# Substitutions in a minibinder against a plant protein

The target was an adenine nucleotide alpha hydrolases-like superfamily protein from seed plants.

Target sequence: MATGDGKSVMVVGVDDSEQSTYALEWTLDRFFAPYAPNYPFKLFIVHAKPNAVSAVGLAGPGTAEVVPYVDADLKHTAAKVVEKAKAICQSRSVHGAVIEVFEGDARNILCEVVDKHHASILVVGSHGYGAIKRAVLGSTSDYCAHHAHCSVMIVKKPKIKV

Starting binder, the first baseline: SNEYEVEEMIEIYKTSIKTNEELYKLSKSKKLKKVISAFRDLLINGLNKFINAYKNGDDQTLYRMYAFGLIKARVTEKLMREVEAE

All structures and binding outcomes described here came from computation, not measurement.

## 1. E to T at position 5

Judged against the baseline, E to T at binder position 5 conferred about the same predicted binding. In the binder's N-terminal loop, E5 had rested against target K133 and formed a salt bridge with it. The shorter, uncharged threonine only grazed target A131, which suggested that the bridge was dispensable. The baseline was kept.

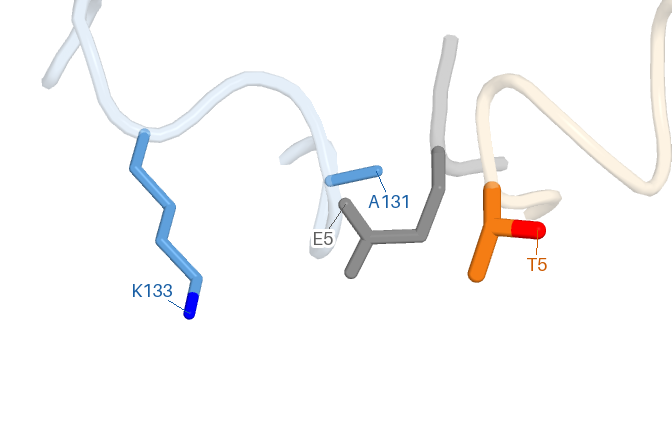
E to T at position 5, with the old side chain gray, the new one orange, and target A131 and K133 blue. In every panel, a dashed line is a polar contact in that particular model; the text goes by what most predictions agree on, which may be fewer bonds.

## 2. E to M at position 82

After E to M at position 82, the mutant showed rough parity with the baseline in predicted affinity. Methionine, in helix 3, lost glutamate's hydrogen bond to target Y69 but still lay against that residue. New hydrogen bonds elsewhere, to the backbone of target A131 and A55, may have compensated. The substitution was not retained.

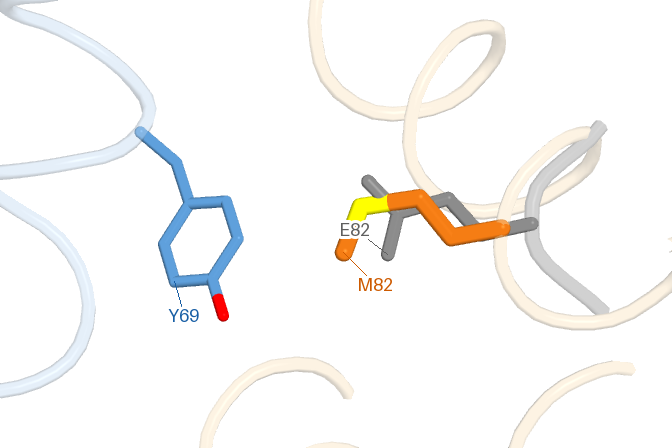
E to M at position 82, beside target Y69.

## 3. Q to E at position 60

Modelled binding after Q to E at position 60 was about the same. Glutamine, in helix 3, had only brushed target R107. Glutamate formed a salt bridge with it but also came close to the negative target D105, so attraction and repulsion may have cancelled. The baseline stood.

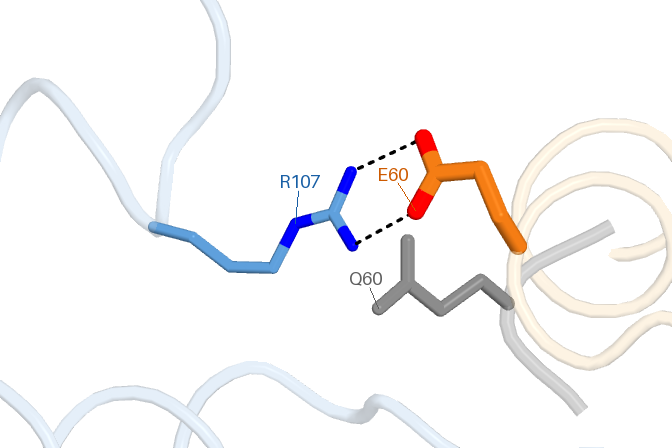
Q to E at position 60, beside target R107.

## 4. L to E at position 62

Once L was changed to E at position 62, the predicted interaction was severely undermined. The helix 3 leucine had nestled against target I132, whereas glutamate found no lasting partner. The binder shifted, and its Y63 also lost touch with I132. A charged group was probably a poor match for this hydrophobic spot, and the mutant was dropped.

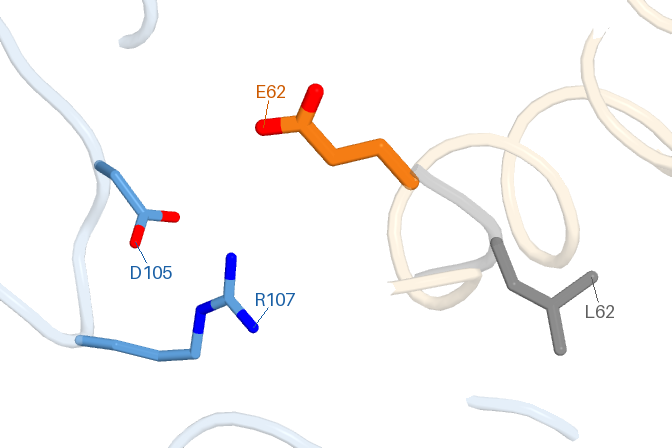
L to E at position 62, with the old binder overlaid on the new pose and target D105 and R107 drawn.

## 5. N to M at position 2 and R to L at position 74

For N to M at position 2 with R to L at position 74, binding was expected to fall sharply. Binder N2 had made no steady contact, but R74 in helix 3 had formed a salt bridge with target D73 and a hydrogen bond with target Y129. Leucine could supply neither, a plausible cause. However, the mutant could not be placed reliably on the target, and neither substitution was tested alone. Both were discarded.

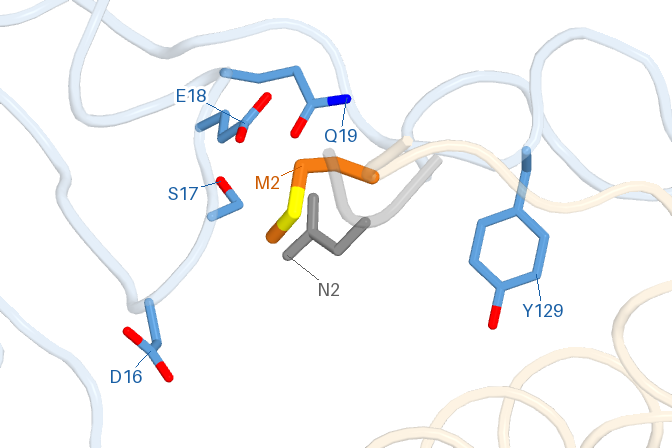
N to M at position 2, with target D16, S17, E18, Q19 and Y129.

## 6. F to Y at position 39

With F changed to Y at position 39, computed binding was worse. Both rings reached from helix 2 to target V66, so the contacts did not explain the loss. Possibly the added hydroxyl was unwelcome on a nonpolar surface. The baseline kept F39.

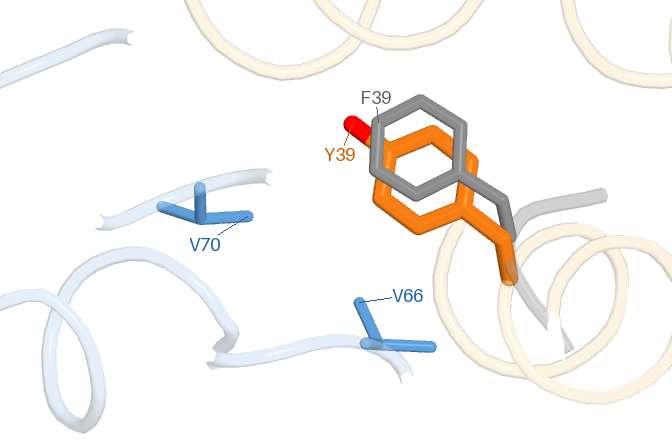
F to Y at position 39, near target V66 and V70.

## 7. L to Y at position 42

Compared with the baseline, L to Y at position 42 conferred essentially no change in predicted binding. Tyrosine preserved the helix 2 leucine's contacts with target V56, L58 and V66, and added hydrogen bonds to target T63 and the backbone of L58 and G60. These may merely have repaid the cost of stripping water from the polar groups. The baseline stayed.

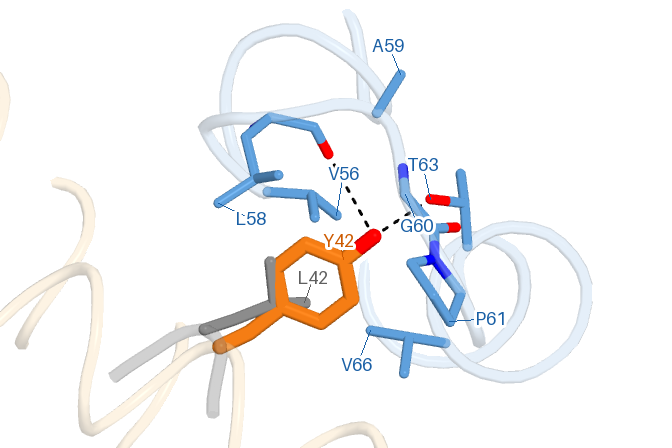
L to Y at position 42, among target V56, L58, G60, T63 and V66.

## 8. I to R at position 71

After I to R at position 71, the binder showed a loss in predicted affinity. Arginine still touched target L74 from helix 3, but binder E5, Y66 and F68 lost their packing against target K133, G130 and A55, respectively. A long, charged side chain at a hydrophobic contact may have unsettled the wider fit. The mutant was set aside.

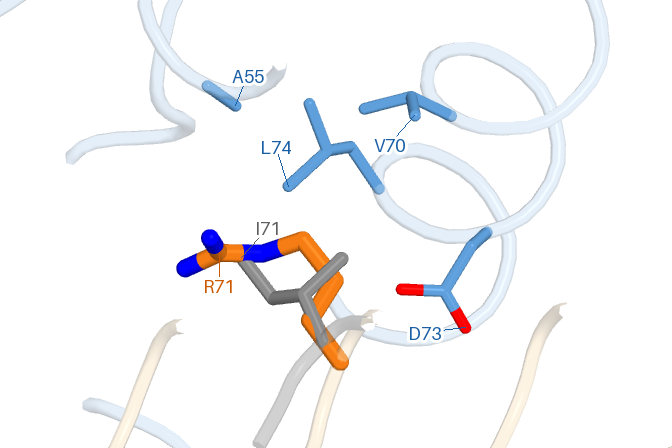
I to R at position 71, with target A55, V70, D73 and L74.

## 9. F to W at position 39 and E to V at position 82

Predicted binding after F to W at position 39 and E to V at position 82 was weaker. Tryptophan reached target V70 as well as V66, while valine gave up glutamate's hold on target Y69. Contacts with target G130, I132 and K133 also rearranged. The bulkier ring, the lost Y69 contact or both could have been responsible. Neither substitution was kept.

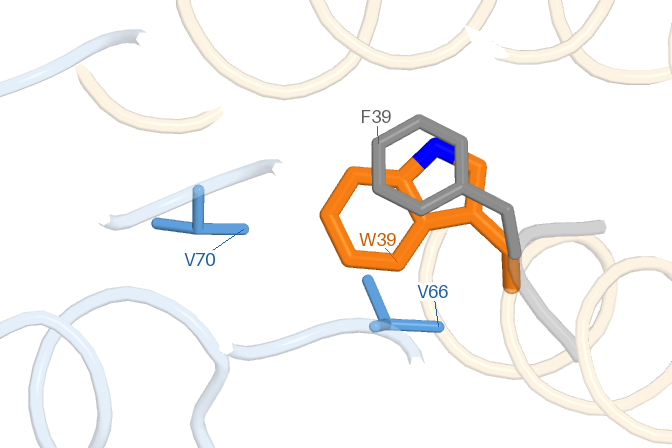
F to W at position 39, near target V66 and V70.

## 10. R to N at position 74 and L to V at position 79

Once R to N at position 74 and L to V at position 79 were introduced, the modelled interaction was undermined. Asparagine hydrogen-bonded to target D73 but lacked arginine's salt bridge and its bond to target Y129. Valine, further along helix 3, still met target Y69. This pointed to position 74 again, without isolating it. The baseline was unchanged.

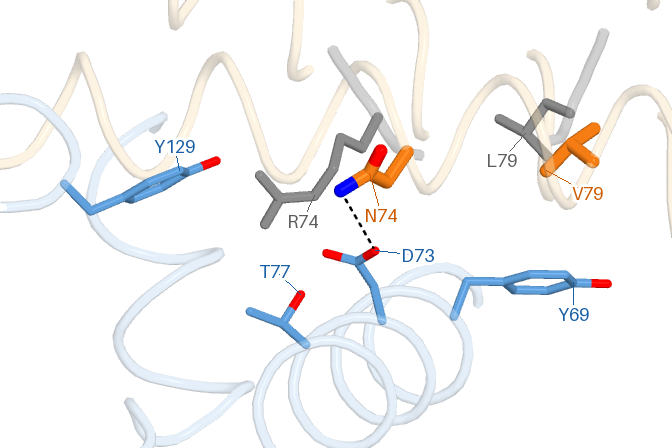
R to N at position 74 and L to V at position 79, with target Y69, D73, T77 and Y129.

## 11. E to D at position 5 and F to P at position 39

For E to D at position 5 with F to P at position 39, binding was expected to fall steeply. The original residues had contacted target K133 and V66, respectively, but no dependable bound arrangement emerged for the mutant. Proline, which lacks a backbone amide hydrogen, may have disrupted helix 2, although aspartate's part remained unknown. Both substitutions were dropped.

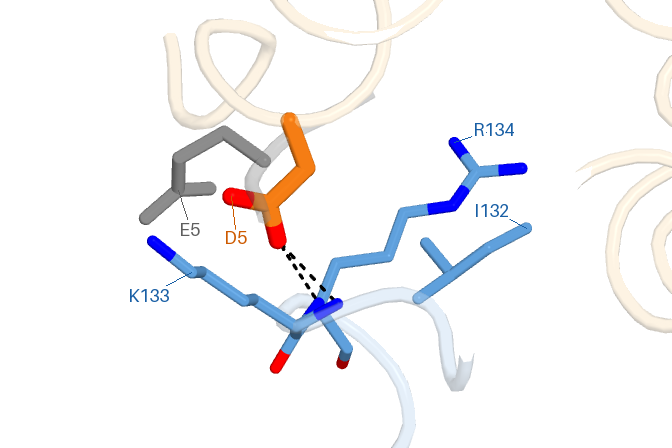
E to D at position 5, with target I132, K133 and R134.

## 12. Y to E at position 63 and R to D at position 64

With Y to E at position 63 and R to D at position 64, predicted binding was better. In helix 3, tyrosine had touched target I132, A135, G138 and S139 and bonded to the L137 backbone. Glutamate lay against target G130, A131, G138 and S139, hydrogen-bonding to both the backbone and side chain of S139, good donors for a carboxylate.

Binder R64 had lacked a steady partner, and aspartate only skimmed target R107, though the charge reversal plausibly suited that positive neighbour. Neither substitution could be credited alone, and the double mutant became the baseline.

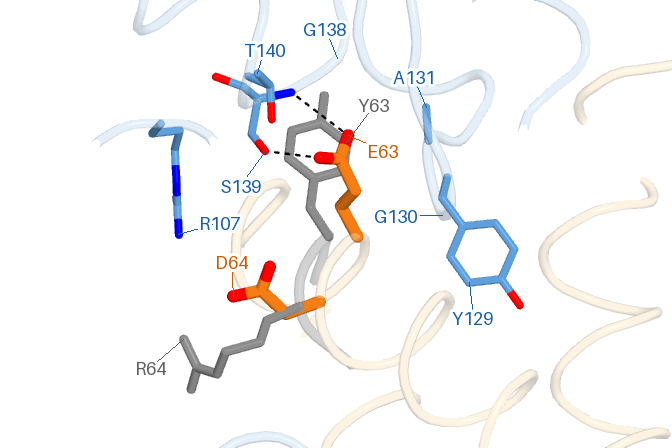
Y to E at position 63 and R to D at position 64, with target R107, G130, A131, G138 and S139.

## 13. Y to A at position 66

Judged against the new baseline, Y to A at position 66 conferred improved predicted binding. The helix 3 tyrosine had covered target G130 and I132, and alanine in this mutant touched only G130. Binder Y4 gained backbone hydrogen bonds with target A131 and K133, and binder E5 formed a salt bridge with K133. Meanwhile, binder Q60 lost a hydrogen bond to target R107, and binder E63 left target A131. Removing the ring may have let the N-terminal loop settle against the target. The substitution was carried forward.

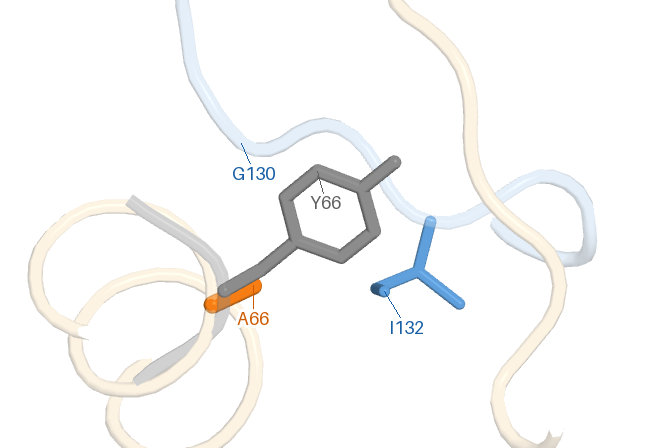
Y to A at position 66, beside target G130 and I132.

## 14. F to L at position 39

Computed binding after F to L at position 39 was stronger. Leucine kept the contact with target V66, and binder V35, one helical turn away, now reached that valine too. Together with the tyrosine and tryptophan mutants, this suggested that a compact, helix-friendly aliphatic side chain fitted better than a ring. L39 joined the baseline.

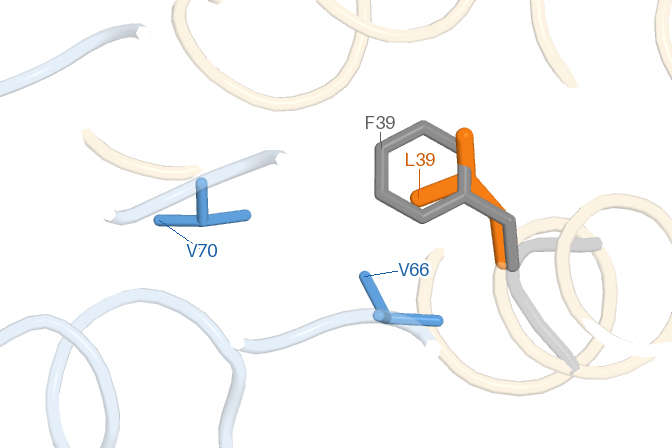
F to L at position 39, near target V66 and V70.

## 15. L to M at position 42

Once L was changed to M at position 42, the predicted interaction was preserved at about the baseline level. Methionine retained target V56 and V66 and added T63, while binder K72 stopped packing against V56. As with tyrosine, extra reach brought no clear benefit, so L42 remained.

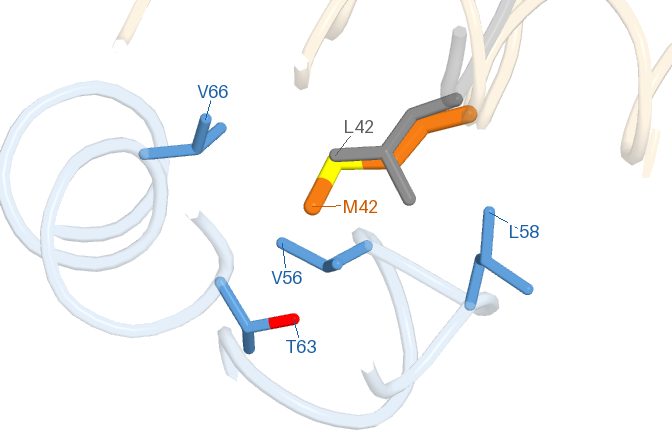
L to M at position 42, among target V56, L58, T63 and V66.

## 16. N to D at position 2

For N to D at position 2, binding was expected to hold roughly level. In this baseline, the loop asparagine lay against target S17 and E18 and hydrogen-bonded to the E18 backbone. The similarly shaped aspartate did likewise, and its negative charge near E18 apparently cost little. The baseline was kept.

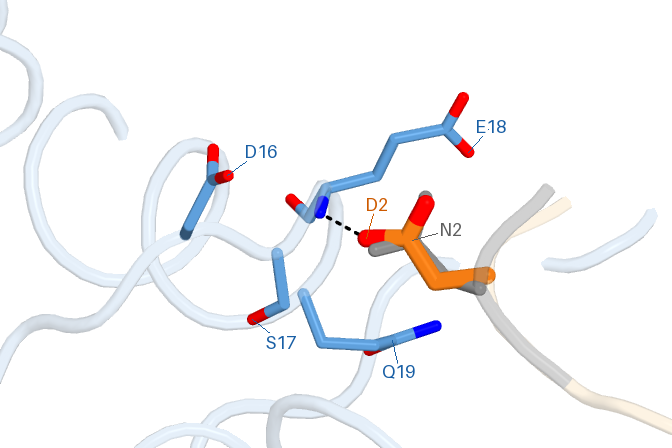
N to D at position 2, with target D16, S17, E18 and Q19.

## What the target wanted from a binder

The best design was mutant 14, predicted to bind far better than the start. It carried F to L at position 39, Y to E at position 63, R to D at position 64 and Y to A at position 66.

Final binder: SNEYEVEEMIEIYKTSIKTNEELYKLSKSKKLKKVISALRDLLINGLNKFINAYKNGDDQTLEDMAAFGLIKARVTEKLMREVEAE

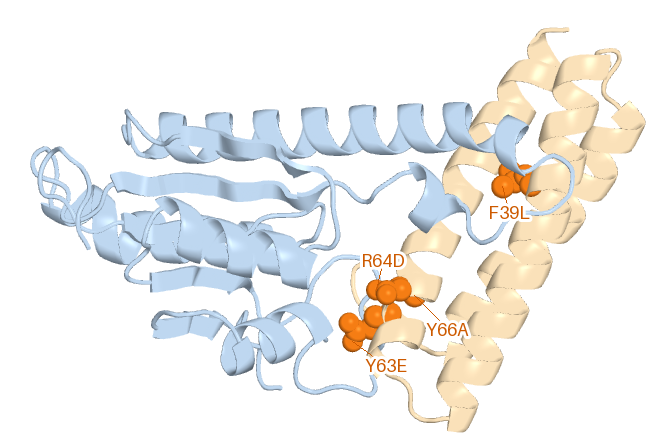
The final complex, with the target pale blue, the binder pale orange and the substituted side chains as orange spheres.

The predictions favored aliphatic side chains at three hydrophobic contacts: binder L39 against target V66, L62 against target I132, and I71 against target L74. They also favored a small residue at binder position 66, beside target G130.

Among polar contacts, they favored binder E63 and D64 as a pair, which in the final complex hydrogen-bonded to target S139 and formed a salt bridge with target R107, respectively. Binder R74, linking target D73 and Y129, appeared worth keeping, though it was changed only in double mutants. Binder positions 2, 5, 42, 60 and 82 tolerated the single substitutions tried.

The predictions argued against glutamate at binder position 62, arginine at 71, and aromatic rings or, probably, proline at 39.